Shaping a minibinder for the helical face of a bacterial Mrr-like protein

How can a small protein cover a greasy stretch of helices when charged side chains line its edges? That is the problem posed by this site on a bacterial restriction system protein with an Mrr-like N-terminal domain. Nonpolar groups gain from being buried together, while buried charges need partners to replace the water they lose. All structures and binding effects here are computed, not measured, and may be mistaken.

Target sequence: MNESNPGNVLSGFEILLEELEAEIEICTRSGARAVENRDFGKAEAAIARAKMVTEFRDKVADLRKQWDAIGGADYDQDEEAKVERQNLGRLRRGLRTSETDFYLPILKALDELGGSAKMQSVLSKVHKAMKPVLKDVDYEPLSSNPDMPRWRNTAQWARNTMRQEGLLKDDSPHGTWEISDAGRLRLAQGKRP

Starting binder, 63 residues: MKSKEELDKKLDELIKDLEDELEEQKKGGEDPDLDYAAKKQGFKSYEEFLQKILDKLKEFRNS

Here is the predicted structure of the unmutated complex.
Amino acid sequence: MNESNPGNVLSGFEILLEELEAEIEICTRSGARAVENRDFGKAEAAIARAKMVTEFRDKVADLRKQWDAIGGADYDQDEEAKVERQNLGRLRRGLRTSETDFYLPILKALDELGGSAKMQSVLSKVHKAMKPVLKDVDYEPLSSNPDMPRWRNTAQWARNTMRQEGLLKDDSPHGTWEISDAGRLRLAQGKRP
Amino acid sequence: MKSKEELDKKLDELIKDLEDELEEQKKGGEDPDLDYAAKKQGFKSYEEFLQKILDKLKEFRNS
């Protein structure tokens, strides 16, 4: 009855789109087999469903694209405008803070800590810096780990992505986060007028 | 082949997530950054954007 698990709208779109793709594939295979068996009534029904599901899938994908354009454009926008909006107290009520929102706070925290620091020290500084923009949903625990607030999980995934992008070193000791030279450049670019 | 009920369940979960987001937007008032992003995409506000997405998904659900 009560599905109290706070949803991630992007995850919801991804799950629905995966299910729709799977259904299209199943209907296509069913239609092909029906043609092979000369059951043309069944073949027509399978093709009609495949078309309907494909049209629906395309419409959902377009809505997801619109969602991405609004919810995911943080670092593609002018960084000076973003900093100014943060100073004015930007609030994303009801939305989880995205991975990319953690990039500059993580880089800044590491720079302030000397370029290399234990994860807990980095997250403590990141939390303090982002406290004005984090919402109640960012503090909800993961269903899989009740001791893990969502913002901490998101920040750790951001670190993994930043390692892959070269903004953080990829050879750091376990539990230690380290800024790379590219990360220092990115931080300097984000601070420019 | 997945049943209509299984697909409808995933659609209903997405609709619920968006309804929760819309309700939070109504309770919390205006968010200037989200409104700006929505206006860049041709909507009057973030609330209107959410409502339009919901209307489309519910239309799909009832077709």
């Amino acid at each position: 009855m009560n599905e109290s698990n706070p949803g991630n709208v992007l995850s919801g779109f991804e799950i629905l789109l995966e299910e729709l793709e799977a259904e299209i594939e199943i209907c296509t295979r069913s239609g092909a087999r029906a043609v092979e068996n000369r059951d043309f009534g069944k073949a027509e029904a399978a093709i009609a469903r495949a078309k309907m599901v494909t049209e629906f899938r395309d419409k959902v994908a377009d809505l997801r694209k619109q969602w991405d354009a609004i919810g995911g454009a943080d670092y593609d926008q002018d960084e000076e405008a973003k900093v100014e909006r943060q100073n004015l107290g930007r609030l994303r009520r009801g939305l989880r803070t995205s991975e990319t929102d953690f990039y500059l706070p993580i880089l800044k925290a590491l720079d302030e800590l000397g370029g290399s620091a234990k994860m807990q020290s980095v997250l403590s500084k990141v939390h303090k810096a982002m406290k004005p923009v984090l919402k109640d949903v960012d503090y909800e625990p993961l269903s899989s780990n009740p001791d893990m607030p969502r913002w901490r999980n998101t920040a750790q995934w951001a670190r993994n992505t930043m390692r892959q992008e070269g903004l953080l070193k990829d050879d750091s000791p376990h539990g230690t986060w380290e800024i790379s030279d590219a990360g220092r450049l990115r931080l300097a670019q984000g601070k420019r007028p | 082949m997945k049943s209509k009920e299984e697909l409808d369940k995933k659609l209903d979960e997405l609709i619920k997530d968006l309804e929760d987001e819309l309700e939070e937007q109504k309770k919390g008032g205006e968010d200037p950054d989200l409104d700006y992003a929505a206006k860049k995409q041709g909507f009057k506000s973030y609330e209107e954007f959410l409502q339009k997405i919901l209307d489309k998904l519910k239309e799909f659900r009832n077709s």

In the starting model, the binder's first helix runs along the target from Val9 to Cys27. Its second helix touches target Ile70, and its third lies against target Phe56, Leu63 and Trp67. Each step applies mutations to the working design, the best binder so far, and is judged against it.

What does K2R+K10E+L14T do to the first helix? It is predicted to impair binding severely, leaving no reliable pose. Binder Lys2 originally forms a salt bridge with target Glu19, Lys10 lies against that same glutamate, and Leu14 covers target Gly12 and Phe13. A reversed charge or a smaller, more polar residue at 14 could be responsible, but the effects cannot be separated.

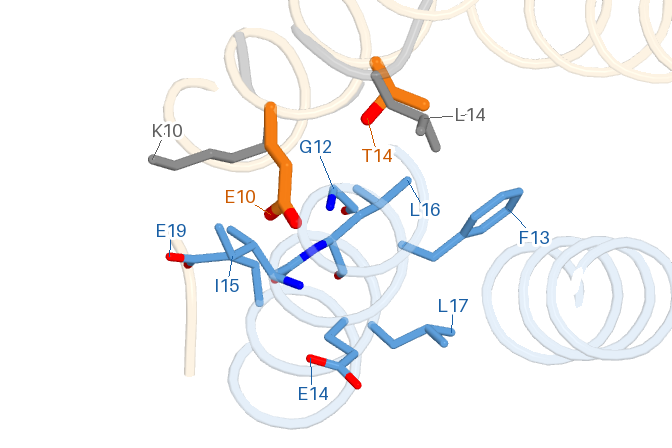
L14T and K10E overlaid on the earlier pose near target Gly12, Phe13 and Glu19, with old side chains gray, new ones orange and target residues blue. Each close-up shows one of several predicted models, with close polar atoms joined by dashes; the discussion ignores those that don't recur across predictions.

How does K2R+L14H+L34Y fare? Again, the mutations are predicted to impair binding greatly, and the model cannot place the binder with confidence. Arginine keeps the charge at position 2, and binder Leu34 only grazes target Ile70. A polar histidine facing target Phe13 is therefore a reasonable, unproven suspect.

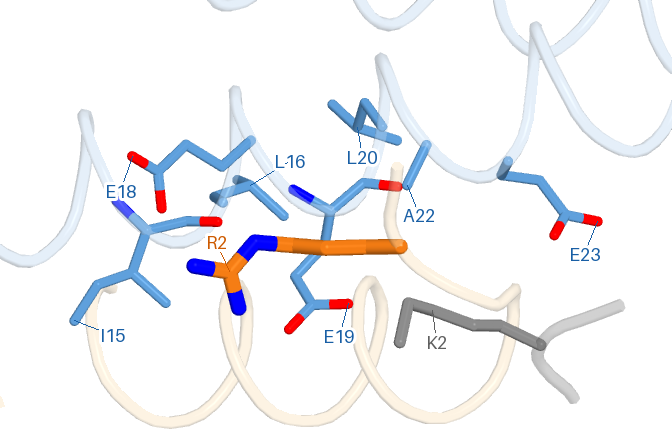
K2R overlaid on the earlier pose near target Glu19 and Glu23.

What happens with L7F+D33S+F60W? This set is predicted to impair binding heavily, with no dependable complex. Binder Leu7 starts against target Glu19, Leu20 and Glu23, and binder Phe60 against target Phe56, Lys59 and Val60; binder Asp33 has no lasting contact. Enlarging two interface side chains at once may crowd the fit.

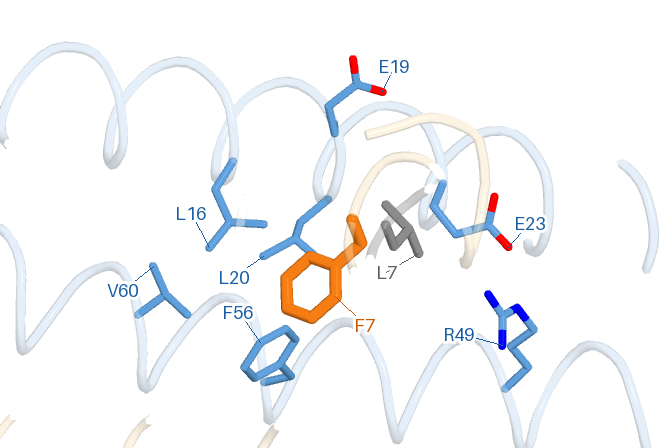
L7F overlaid on the earlier pose near target Glu19, Leu20 and Glu23.

And M1F+D33L+I53L? These too are predicted to impair binding sharply, and the pose becomes uncertain. Binder Met1 originally rests on target Ile26 and Cys27, and binder Ile53 on target Leu63. Both replacements stay nonpolar but change shape, while position 33 loses its charge. The old contacts do not reveal which change matters.

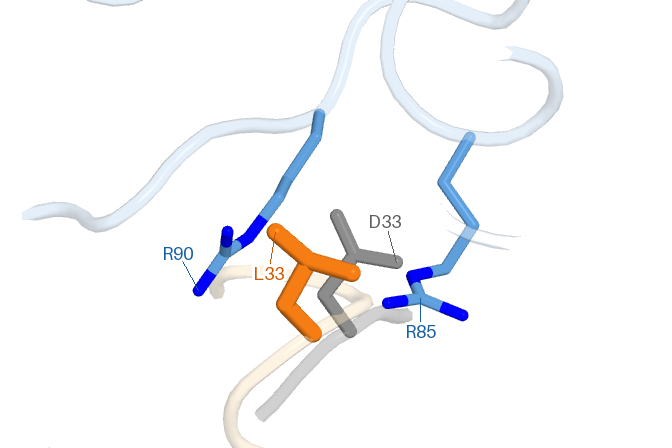
D33L overlaid on the earlier pose with target Arg85 and Arg90.

What comes of turning two acids into amides with E21Q+D31N? The pair is predicted to impair binding, though a pose survives. Neither original residue holds a steady contact. Binder Gln21 now reaches target Val9 and Asn31 stays free, but the binder shifts, parting its Met1 from target Cys27 and its Leu7 from target Glu23. A new contact need not mean a better complex.

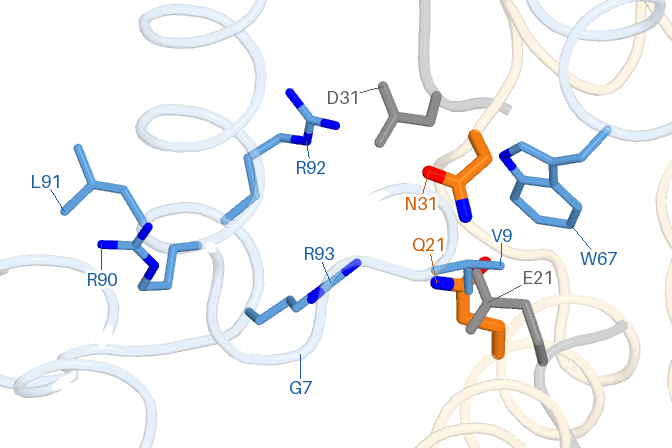
E21Q and D31N with target Val9, Trp67 and Arg90 through Arg93.

How does the model respond to D33E+A38G+F49Y? The combination is predicted to impair binding by a wide margin and yields no trustworthy pose. Binder Phe49 normally nestles against target Gln66, Trp67 and Ile70, where an added hydroxyl might lack a partner. Binder Ala38 only brushes Ile70, but glycine could loosen its helix. Position 33 has no steady contact to lose.

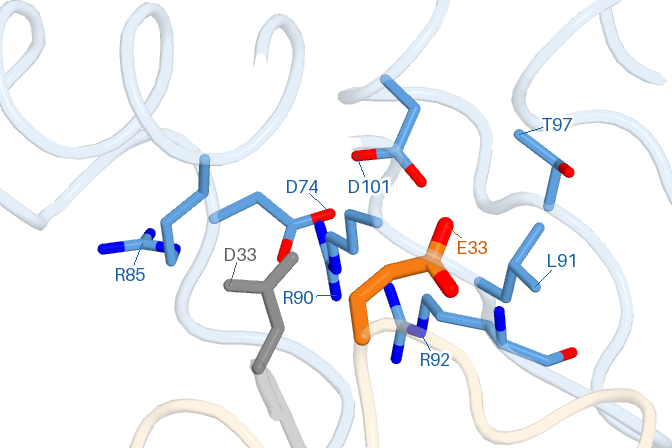
D33E overlaid on the earlier pose with target Arg85, Arg90 and Arg92.

What about L14I+K27W? The two are predicted to impair binding drastically, leaving the binder without a settled position. Isoleucine is as greasy as leucine but branches nearer the backbone, which may fit poorly over target Gly12 and Phe13. Binder Lys27 has no steady contact, although a bulky tryptophan there could bring its own trouble.

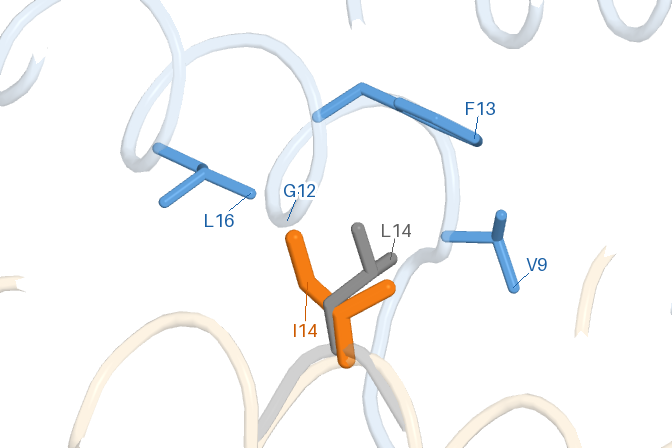
L14I overlaid on the earlier pose near target Val9, Gly12, Phe13 and Leu16.

Does K2R+K10E+L14N behave differently from its threonine counterpart? It is likewise predicted to impair binding severely, with no credible pose. Asparagine puts a polar amide where binder Leu14 covers target Phe13. Every replacement of Leu14 has fared badly, which suggests that leucine's shape matters, though other mutations always accompany it.

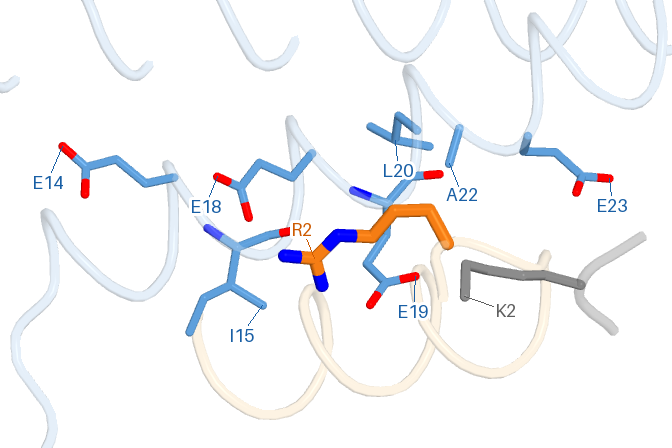
K2R overlaid on the earlier pose near target Glu18, Glu19 and Glu23.

Where does L7N+G28S lead? It is predicted to impair binding greatly, and no firm arrangement emerges. Binder Gly28 makes no steady contact, so the likelier cause is at position 7, where asparagine is a poor stand-in for leucine against target Leu20.

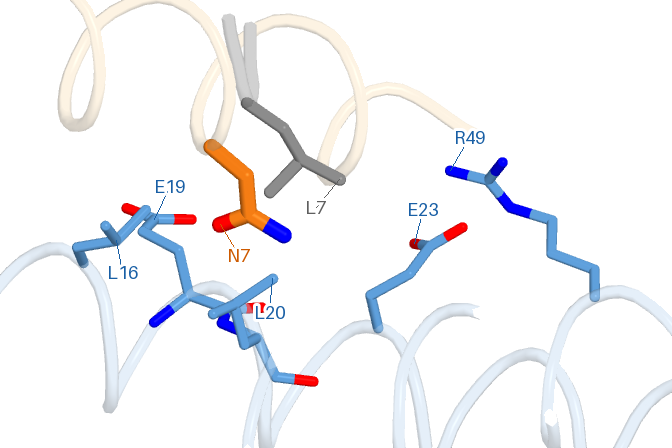
L7N overlaid on the earlier pose near target Glu19, Leu20 and Glu23.

What is the effect of K2E+L11E? These mutations are predicted to impair binding strongly, again without a reliable pose. The first replaces the salt bridge to target Glu19 with like charges. The second puts a carboxylate where binder Leu11 meets target Leu16 and Phe56, and burying it would be costly. Either could suffice.

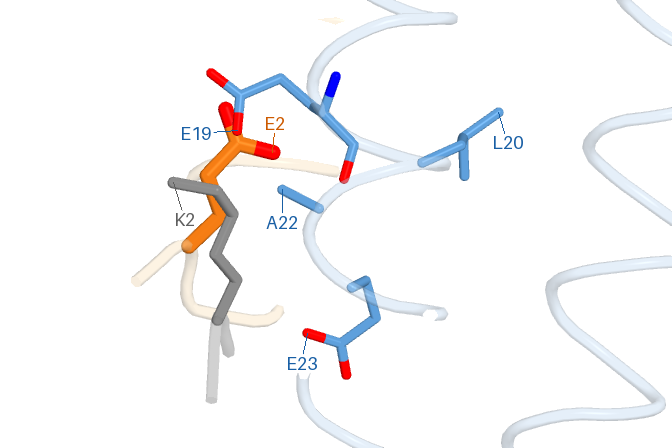
K2E overlaid on the earlier pose near target Glu19 and Glu23.

How does D17S+K40R+F43Y compare? It is predicted to improve binding and becomes the working design. Binder Ser17 touches target Asn8 as well as Val9, and Arg40, like the lysine before it, stays free. Where binder Phe43 only skims target Gln66, tyrosine makes a hydrogen bond, a plausible use for its hydroxyl. The pose shifts, adding salt bridges from binder Glu21 and Lys27 to target Arg93 and Glu99, respectively. The contacts of binder Met1 with target Cys27 and binder Leu7 with target Glu23 disappear. No single mutation can claim the gain.

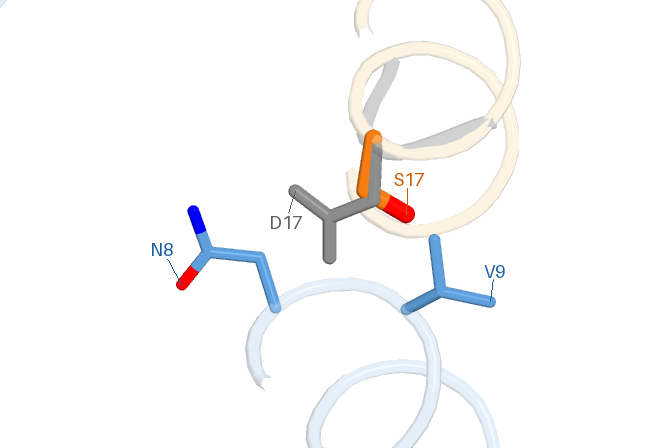
D17S with target Asn8 and Val9, the old binder overlaid on the new pose.

What follows from L7F+S17D+K56V? This set is predicted to improve binding further, so it is carried forward. Binder Phe7 adds target Leu16 to the Glu19 and Leu20 contacts. Binder Val56 reaches target Phe56 and Lys59 as well as Leu63, the lysine's partner, plausibly offering a better nonpolar surface. The restored binder Asp17 hardly meets target Asn8 and Val9. As the pose moves, binder Tyr43 settles against target Gln66, while binder Lys10 leaves target Leu16 and the bridge to target Glu99 breaks. L7F appeared earlier in a poor variant, so its company evidently matters.

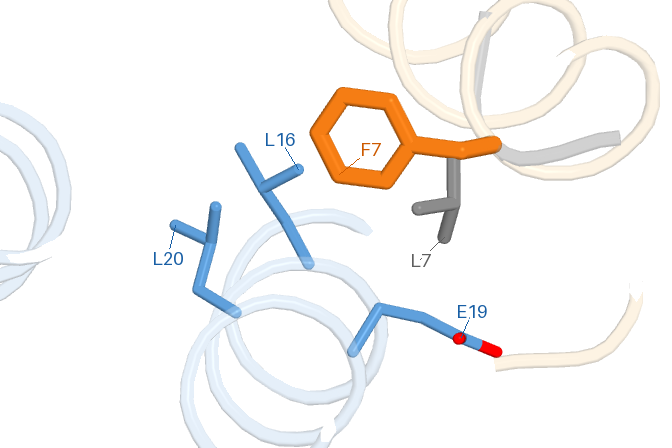
L7F with target Leu16, Glu19 and Leu20, the old binder overlaid on the new pose.

What do the aromatic rings of L11Y+K52F+V56Y bring? They are predicted to impair binding, and the working design stays. Binder Tyr11 adds target Phe56 to its Leu16 contact, and binder Phe52 lies on target Lys59 and Leu63, where lysine made only glancing contact. However, binder Tyr56 loses target Leu63. In the shifted pose, binder Leu50 gains target Trp67 but binder Phe7 loses target Leu20. The extra bulk may displace well-fitted neighbours.

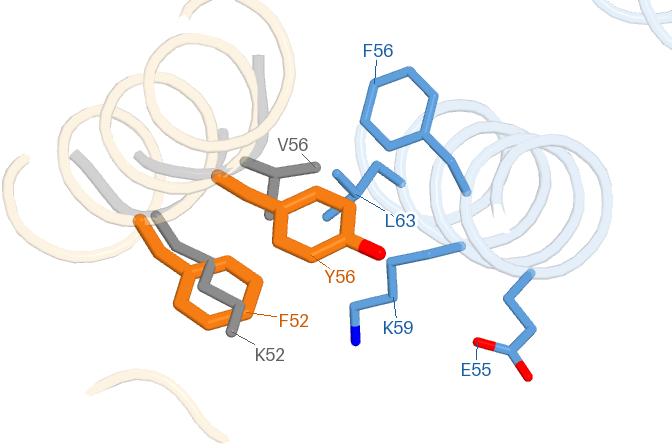
V56Y and K52F with target Phe56, Lys59 and Leu63, the old binder overlaid on the new pose.

How does F7I+K10E turn out? The pair is predicted to improve binding and gives the new working design. Binder Ile7 keeps target Glu19 and Leu20, trading Leu16 for Glu23. With a shift in pose, binder Ser3 hydrogen bonds to target Glu23 and binder Leu11 regains target Phe56, perhaps because the smaller isoleucine lets the helix settle. Binder Glu10 keeps target Ile15 and comes close to target Glu19, an unfavorable pairing of charges. It may be tolerated rather than helpful.

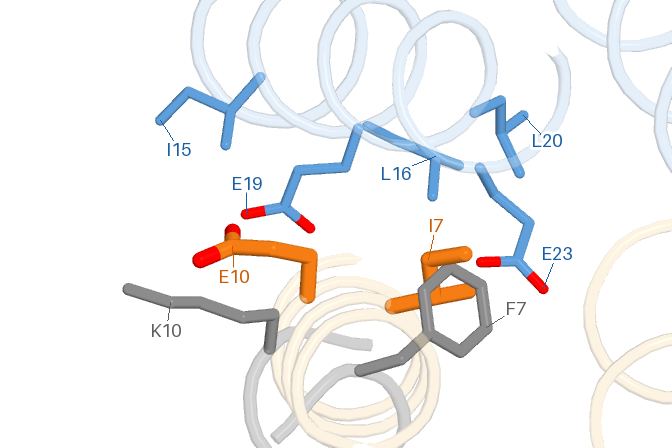
F7I and K10E with target Ile15, Leu16, Glu19, Leu20 and Glu23.

What does I7Y+D20P+F49W produce? It is predicted to impair binding severely, and the pose is no longer dependable. Binder Asp20 only skirts target Glu3 and Ser4, but proline can disrupt its helix. The larger rings may also fit badly, at 7 against target Leu20 and at 49 against target Trp67 and Ile70.

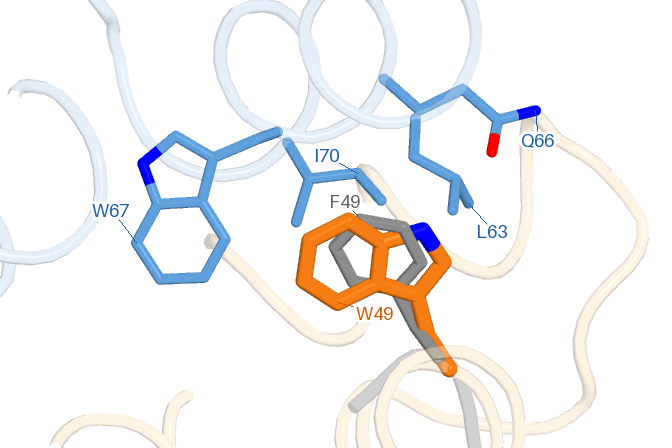
F49W overlaid on the earlier pose near target Gln66, Trp67 and Ile70.

And I7Y+E30T+A37L? This variant is predicted to impair binding greatly, although it retains a pose. Binder Tyr7 keeps target Glu19 but loses Leu20 and Glu23. Binder Leu37 touches target Ile70 as alanine does, and position 30 stays free. The shift breaks binder Ser3's hydrogen bond, pulls binder Leu14 off target Phe13 and separates binder Val56 from target Phe56. Tyrosine may unseat the helix, though it is never tested alone.

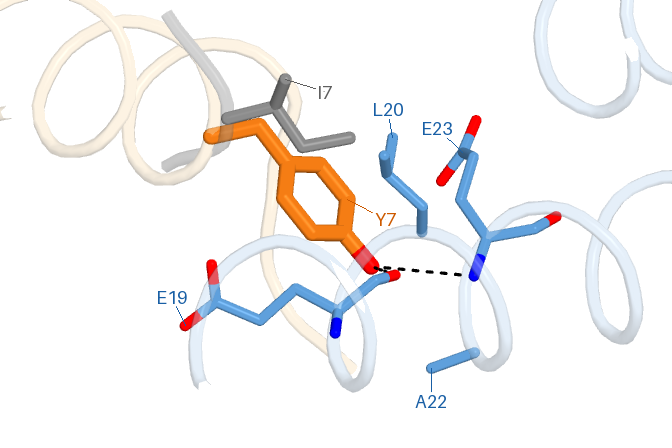
I7Y with target Glu19, Leu20 and Glu23, the old binder overlaid on the new pose.

The best design overall is the one produced by F7I+K10E. It differs from the start by L7I+K10E+K40R+F43Y+K56V and is predicted to bind far better, with a confidently modelled interface.

Final binder: MKSKEEIDKELDELIKDLEDELEEQKKGGEDPDLDYAAKRQGYKSYEEFLQKILDVLKEFRNS

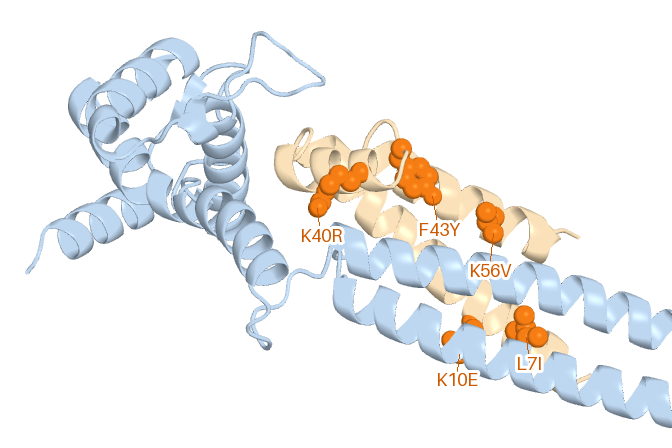
The final complex, with the target pale blue, the binder pale orange and side chains that differ from the start as orange spheres.

For this target, the predictions favor a closely fitted nonpolar core. On the binder's first helix, that means Ile7 against target Leu20, Leu11 against target Leu16 and Phe56, Leu14 over target Gly12 and Phe13, and Leu18 against target Val9 and Trp67. On its third helix, Phe49 and Ile53 cover target Trp67, while Val56, Leu57 and Phe60 gather around target Phe56.

At the rim, the models favor polar partners: binder Tyr43 for target Gln66, binder Ser3 for target Glu23 and binder Asp31 for target Arg96. They argue against polar residues at binder positions 7, 11 and 14, any replacement of Leu14 tried here, larger rings at 49 and 60, and glycine or proline introduced into a helix. Because the mutations come in groups, these preferences remain inferences.